The target is a bacterial DUF4825 domain-containing protein. Its binding site is a patch of beta strands bordered by loops, with a mix of aromatic, polar and charged side chains. The binder is a helical minibinder of 86 residues.

Target sequence: MSVTSFIHVNKAENDDFDLGKFSREIEKKYPGTGIELSRTASFSYDICWENYSESYQFTLRMDRKRSTFAIEYFNSENRMRDYASLIVWLSLFFDQEQELILCDENNEDTLMLSANTSVEDIEEWLGKLGI

Starting binder sequence: SYYFGIIFIIQYILARFLERMERDGDNNKEVIDLVLEIAEFLTDIKFRGEVTEDDKEEVKKKVLNLIDKISDKYSDVKRKLRKLVQ

A model of the two together, with the target as the first chain:
């Protein structure tokens, strides 16, 4: 059973997020990524990107205010490094001057993300929590 | 700052719960209204940019009230919510 990880910017509405650009970039970085829009989640998570290729399998959601990514599932051959690399890459789509938080759905630990946070730091965090 | 983490986690769980209710054909209006009320309350806290002790107590009260109304077939959702508000 996988544990959802969250990347969150402390911003009530993140109107600066470029959804079109992000959707093009994720398809380029992870070929075969599909997009699904939910019409039933009126106040909450309305978009989902999924990849079920041989190289990567993941489910990524984003809230309607564009302030939170939810990584529900991630798998690859080099899982821990690729998962941490995804988190670093996702963080680049938020304003660098805003406070970014990485946390888990059980609220067991929170890591503040910054420009200095490495893939190695995030690998360690993921391993610590058994994600 | 730490409490803001709990806010968006609760909002996520509630969003996924509503989707599950819709998929199940569960039209319990009282539960749906409570979920939307909680989500709106949490959004108002985020717009204010600060969380008071009264806010935390009100969130706990509202979530525990919701848990009491949720069908036992969603016991996993009840357990997750209870854990977050202690």
């Amino acid at each position: 059973m996988s544990v959802t990880s969250f990347i969150h910017v402390n911003k009530a509405e993140n109107d600066d997020f470029d959804l079109g650009k992000f959707s093009r970039e994720i398809e380029k970085k992870y070929p075969g990524t599909g997009i699904e829009l939910s019409r039933t989640a009126s106040f909450s998570y309305d978009i989902c990107w999924e990849n079920y290729s041989e190289s990567y399998q993941f489910t990524l959601r984003m809230d309607r205010k564009r302030s939170t990514f939810a990584i529900e599932y991630f798998n690859s051959e080099n899982r821990m490094r690729d998962y941490a690399s995804l988190i670093v890459w996702l963080s680049l789509f938020f304003d660098q001057e805003q406070e970014l938080i990485l946390c888990d759905e059980n609220n067991e630990d929170t890591l503040m993300l910054s420009a200095n946070t490495s893939v190695e730091d995030i690998e360690e965090w993921l391993g610590k929590l058994g994600i | 700052s730490y409490y803001f983490g709990i806010i968006f986690i609760i909002q996520y769980i509630l969003a996924r719960f509503l989707e599950r209710m819709e998929r199940d054909g569960d039209n319990n209006k009282e539960v749906i209204d409570l979920v939307l009320e909680i989500a709106e309350f949490l959004t108002d806290i985020k717009f204010r940019g600060e969380v008071t002790e009264d806010d935390k107590e009100e969130v706990k009260k509202k979530v525990l009230n919701l848990i009491d109304k949720i069908s036992d077939k969603y016991s996993d959702v009840k357990r997750k919510l209870r854990k977050l508000v202690q």

All structures and binding effects described here, however plausible, are computed rather than measured. Each trial makes substitutions in the template, the best binder so far, and is compared with it.

## Trial 1: Lys46Phe + Lys83Ser

Lys46Phe + Lys83Ser leaves predicted binding about the same. On helix 2, Phe46 keeps the lysine's contact with target Ala12 and adds target His8. On helix 4, Ser83 gives up a glancing contact with target Asn106. The starting design remains the template.

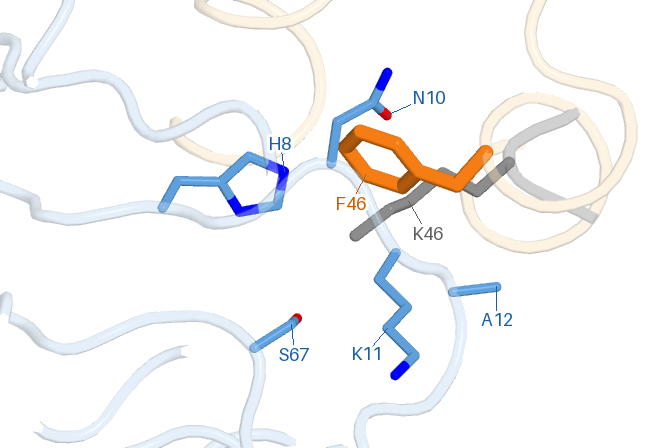
Lys46Phe near target His8 and Ala12, with the old side chain gray, the new one orange and target residues blue. These views use one predicted model apiece and draw its polar contacts as dashes; the discussion ignores those that don't recur across predictions.

## Trial 2: Arg16Asp

Arg16Asp is predicted to bind worse. Arg16, on helix 1, forms a salt bridge with target Glu72 while lying against the like-charged target Arg61. Aspartate reverses this arrangement, pairing with the arginine but sitting near the glutamate. It probably trades one repulsion for another while offering less packing.

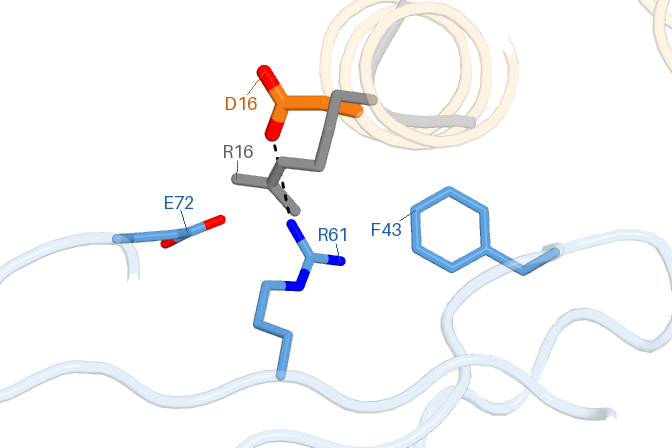
Arg16Asp with target Phe43, Arg61 and Glu72.

## Trial 3: Lys80Tyr + Lys83Ser

Lys80Tyr + Lys83Ser comes out behind in the prediction. In the template, Lys80 forms a salt bridge with target Glu105, and Lys83 grazes target Asn106. The variant cannot be placed reliably, so its contacts are unknown. Removing the salt bridge is a plausible cause, although Lys80Tyr is not tested alone.

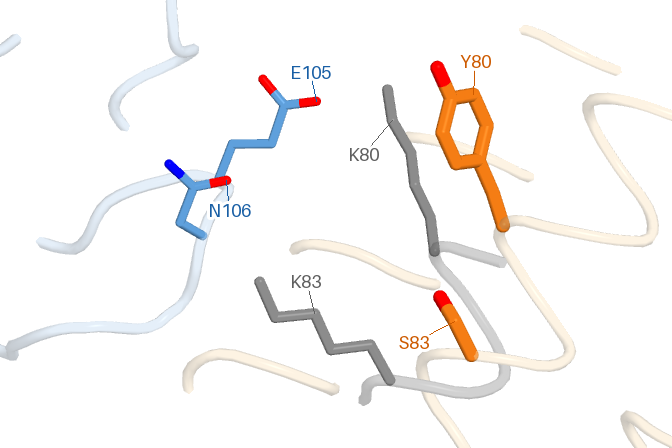
Lys80Tyr + Lys83Ser with target Glu105 and Asn106.

## Trial 4: Lys46Tyr

Lys46Tyr makes no clear difference to predicted binding. The tyrosine still touches target Ala12, and it adds packing against target His8 and hydrogen bonds to that histidine and the backbone of target Lys11. More contacts need not make a better design, and the template keeps Lys46.

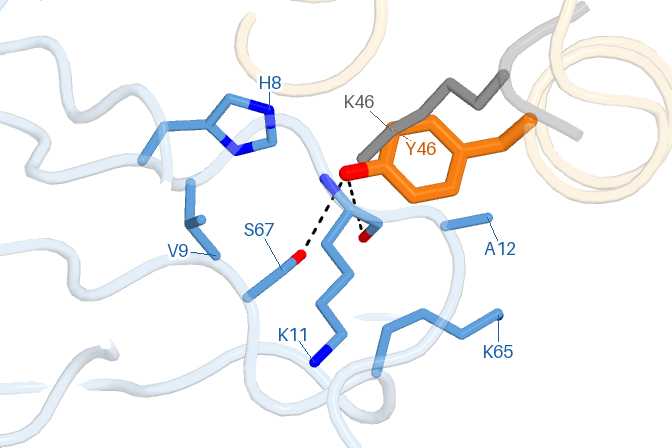
Lys46Tyr beside target His8, Lys11 and Ala12.

## Trial 5: Gly5Leu + Thr43Glu

Gly5Leu + Thr43Glu gives a large predicted gain and becomes the template. Neither original residue has a lasting contact with the target. Leu5, on helix 1, now rests on target His8 and Cys103 in the strands, while Glu43, on helix 2, only brushes target Ser44 and Lys65.

The binder also shifts. Its Phe4 reaches target Ala12, its Phe8 meets target Asp63 and makes a backbone hydrogen bond to target Tyr45, and its Arg16 loses the bridge to target Glu72. Leucine can bury more surface than glycine and is more at home in a helix, which may explain the result, but the two substitutions are not separated.

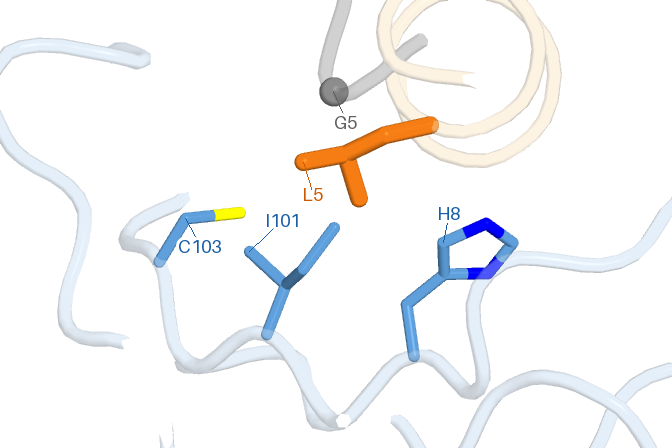
Gly5Leu with target His8, Ile101 and Cys103.

## Trial 6: Leu14Arg + Lys83His

Leu14Arg + Lys83His brings a large predicted loss. In the template, Leu14 on helix 1 lightly touches target Phe43, and Lys83 now forms a salt bridge with target Glu108. No dependable binding arrangement emerges for the variant. Losing that bridge or putting a charge at a hydrophobic position could each contribute.

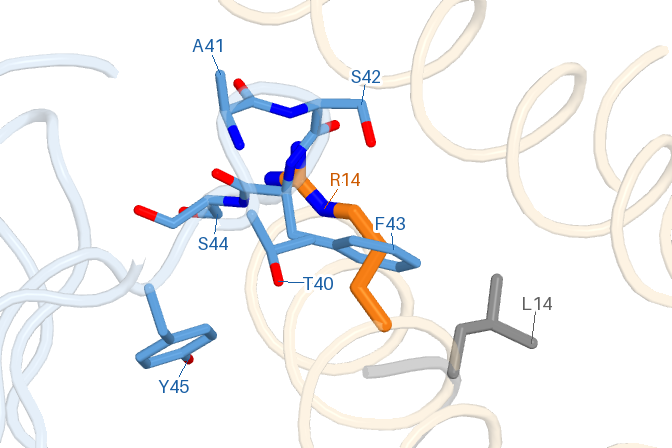
Leu14Arg, overlaid on the template's pose, near target Ser42, Phe43 and Ser44.

## Trial 7: Lys46Arg

Lys46Arg is predicted to bind far worse. The lysine's hydrogen bond to target Ser44 gives way to a salt bridge with target Asp63 and packing against target Lys65, while binder Arg16 regains its bridge to target Glu72. These contacts do not explain the result, but it shows that preserving charge does not make a substitution safe.

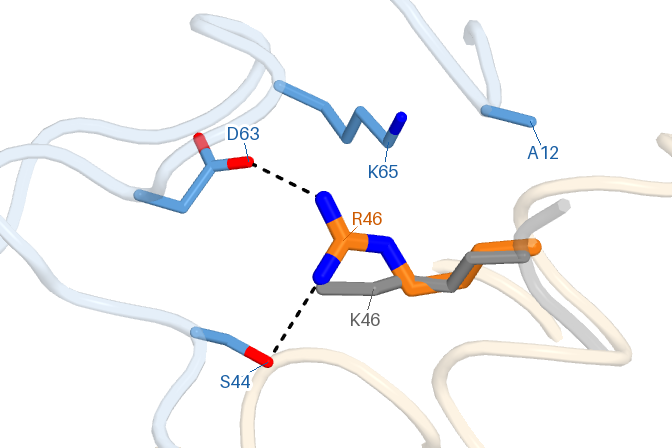
Lys46Arg among target Ser44, Asp63 and Lys65.

## Trial 8: Phe8Ala

Phe8Ala comes out ahead in the prediction and is carried forward. The helix 1 phenylalanine touches target His8, Ala12, Asp63, Ser67 and Thr68. Alanine retains only the packing on target Thr68 and the backbone hydrogen bond to target Tyr45.

Elsewhere, binder Leu5 reaches target Ile101, binder Arg16 leaves target Arg61 to pair with target Glu72, and binder Ala15 and Val35 lose touch with target Phe43. The smaller side chain may let the helix settle more comfortably against the strands.

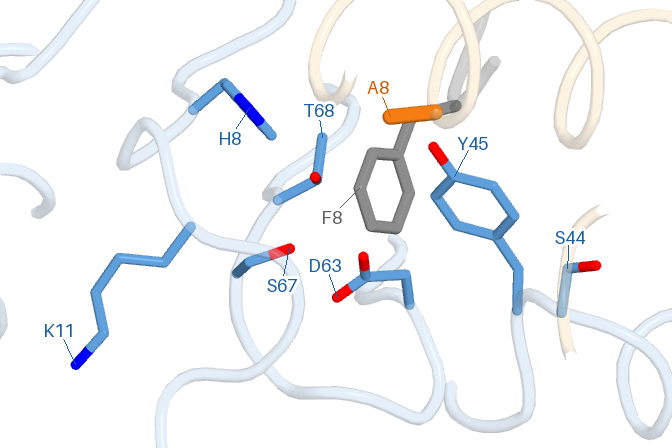
Phe8Ala with target His8, Tyr45, Asp63 and Thr68.

## Trial 9: Glu19Met + Lys83Arg

With Glu19Met + Lys83Arg, predicted binding holds level and the template stays. Met19, on helix 1, keeps the contact with target Thr40 and replaces a salt bridge to target Arg61 with packing. Arg83 hydrogen-bonds to the backbone of target Asn106, just as the lysine does.

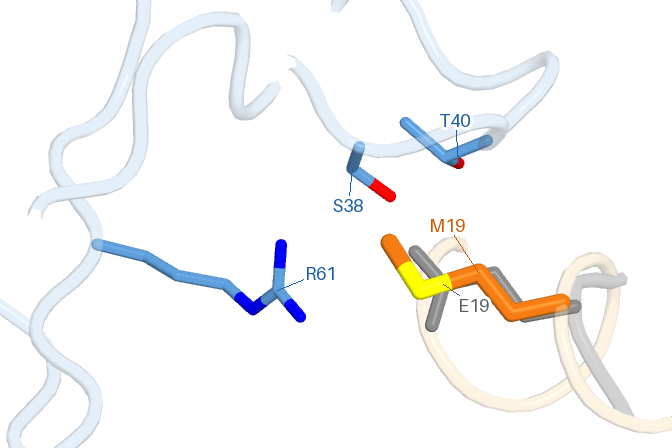
Glu19Met near target Thr40 and Arg61.

## Trial 10: Tyr2Arg + Ala15Asp

Tyr2Arg + Ala15Asp is predicted to bind better and becomes the template. Tyr2, in the binder's opening loop, lies against target Asn10 and Ile101. Arginine keeps the latter contact and adds a salt bridge to target Glu99 and a hydrogen bond to target Thr110. On helix 1, Ala15 only skims target Thr40, whereas Asp15 nestles against target Phe43 and Ser44 and hydrogen-bonds to the backbone of target Ser44 and Tyr45.

Binder Ser1 also gains a backbone hydrogen bond to target Asn10, while binder Arg16 and Glu19 lose their salt bridges. Both new side chains find complementary partners, so either or both may be responsible.

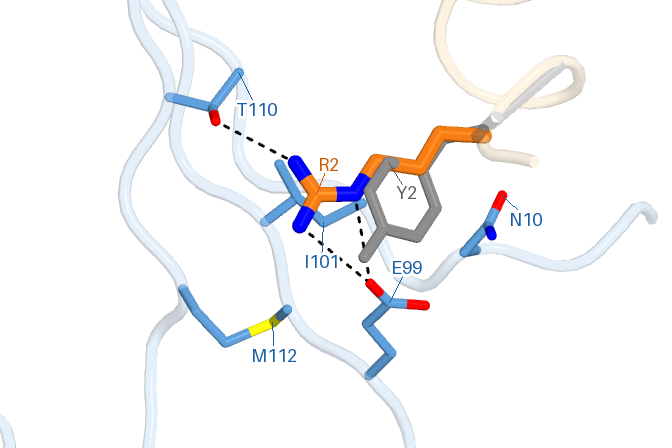
Tyr2Arg with target Asn10, Glu99, Ile101 and Thr110.

## Trial 11: Asp15Met + Glu43His

Asp15Met + Glu43His results in a predicted loss. Met15 leans on target Tyr45 and Arg61 but lacks the aspartate's hydrogen bonds, and His43 drops the glutamate's faint contacts. Binder Arg16 and Glu19 recover their salt bridges, apparently without making up the difference. The missing bonds to the target loop's backbone are a likely cause.

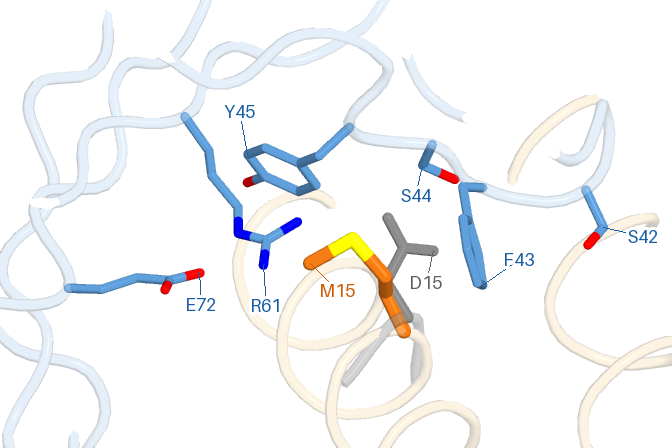
Asp15Met with target Phe43, Ser44, Tyr45 and Arg61.

## Trial 12: Gln11Glu + Asp15Asn

Gln11Glu + Asp15Asn falls behind in the prediction. Glu11, on helix 1, preserves the glutamine's contacts with target Ser44 and adds target Phe43. Asn15 bonds to the backbone of target Phe43 instead of target Ser44 and Tyr45, and binder Lys46 loses a salt bridge with target Asp63. A neutral amide may suit this loop less well than a carboxylate, though the new charge on Glu11 could also matter.

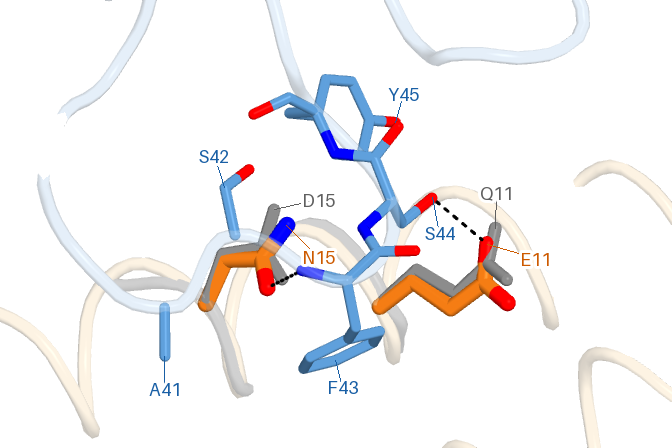
Gln11Glu + Asp15Asn beside target Phe43, Ser44 and Tyr45.

## Trial 13: Arg2Tyr + Leu18Tyr

Arg2Tyr + Leu18Tyr is predicted to bind about as well as the template, which is retained. Tyr2 again rests on target Asn10 and Ile101, without the arginine's polar bonds. Tyr18, on helix 1, touches target Phe43 as leucine does. Unless Tyr18 is compensating, Arg2 is dispensable, which points toward Asp15 as the more useful change in trial 10.

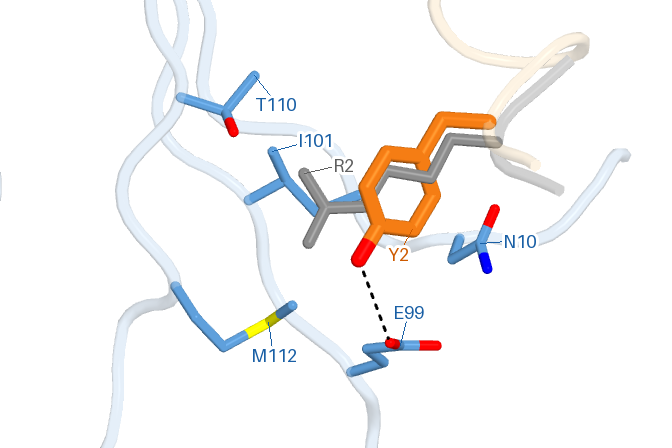
Arg2Tyr near target Asn10, Glu99, Ile101 and Thr110.

## Trial 14: Ile9Tyr + Asp15His

For Ile9Tyr + Asp15His, the outcome is a predicted loss. Tyr9, on helix 1, keeps the isoleucine's contacts with target Phe6, Glu105 and Asn107, adds target Cys103, and bonds to the backbone of target Asp104 and Asn107. His15 touches target Tyr45 and hydrogen-bonds to target Arg61, but lets go of the loop backbone. That may outweigh anything the tyrosine adds.

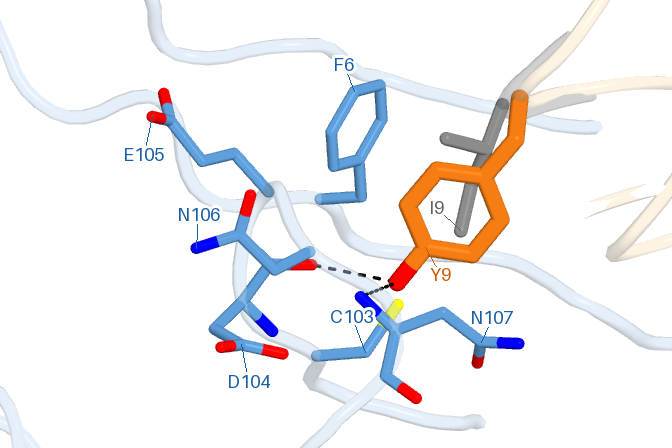
Ile9Tyr with target Phe6, Cys103, Asp104, Glu105 and Asn107.

## Trial 15: Ile9Lys + Val35Thr

Ile9Lys + Val35Thr comes out even in the prediction and is not kept. Lys9 lies along target Phe6 and Cys103 and hydrogen-bonds to target Asn107 and the backbone of target Asp104. Its hydrocarbon stem may stand in for isoleucine. On helix 2, neither Val35 nor Thr35 consistently touches the target.

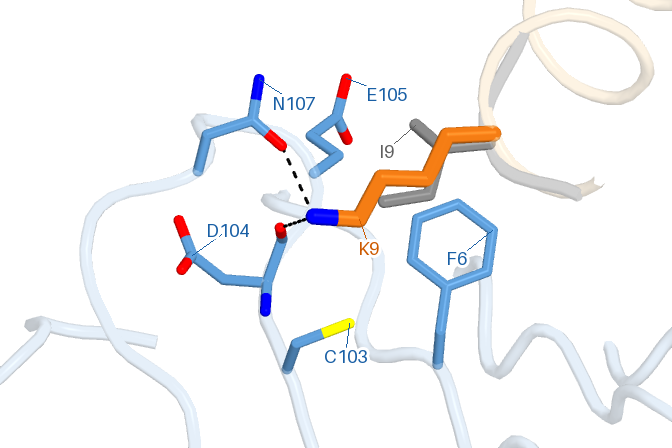
Ile9Lys with target Phe6, Cys103, Asp104 and Asn107.

## Trial 16: Phe4Ser + Asp15Asn

Phe4Ser + Asp15Asn is predicted to bind worse. On helix 1, Ser4 exchanges the ring's packing on target Lys11 and Ala12 for hydrogen bonds to target His8 and Asn10, and binder Arg2 loses its hold on target Glu99 and Ile101. Here Asn15 keeps the bonds to the backbone of target Ser44 and Tyr45, so the cost may lie in its missing charge, the lost packing near the binder's N-terminus, or both.

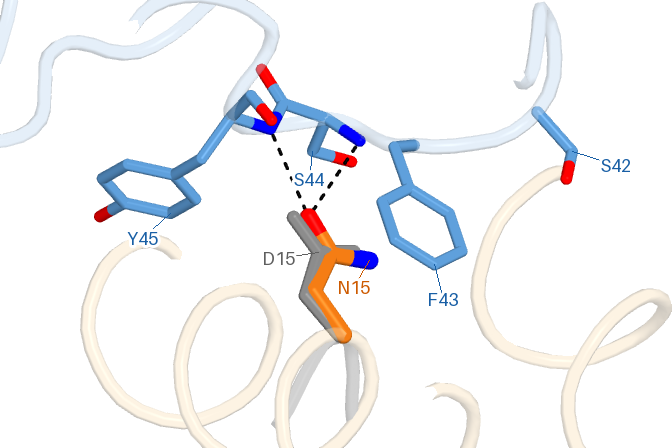
Asp15Asn beside target Phe43, Ser44 and Tyr45.

## The final design

The best design overall is the template from trial 10, which carries Tyr2Arg + Gly5Leu + Phe8Ala + Ala15Asp + Thr43Glu. It is predicted to bind far better than the start, and its interface is modelled with confidence.

Final binder sequence: SRYFLIIAIIQYILDRFLERMERDGDNNKEVIDLVLEIAEFLEDIKFRGEVTEDDKEEVKKKVLNLIDKISDKYSDVKRKLRKLVQ

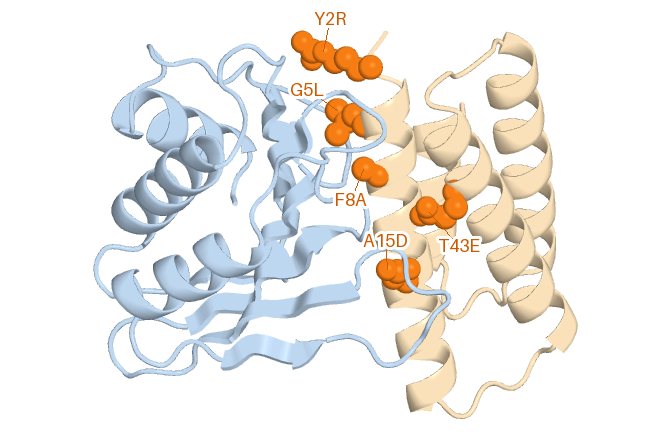
The whole final complex, with the target pale blue, the binder pale orange and the side chains that differ from the start as orange spheres.

## What this target wants

The predictions favor an interface carried by binder helix 1. It places a hydrophobic Leu5 against target His8, Ile101 and Cys103, a small Ala8 over target Thr68, and a short, acidic Asp15 at the backbone of target Ser44 and Tyr45. Only Ala8 is tested alone, but every variant that replaces Asp15 shows a predicted loss. Binder Phe4 covers target Lys11 and Ala12, while binder Tyr12, never varied, packs on the strands and hydrogen-bonds to target Thr4 and Glu72.

Around this helix, binder Lys46, Lys80 and Lys83 pair with target Asp63, Glu105 and Glu108, respectively. Binder positions 2, 9, 18 and 19 appear more tolerant, accepting alternatives that preserve some packing.

In the binder, the predictions argue against a bulky ring at position 8, aspartate at 16 and arginine at 46, and, less directly, against replacing Leu14, Asp15 or Lys80. They favor side chains whose size and charge fit their surroundings over those that simply make more contacts.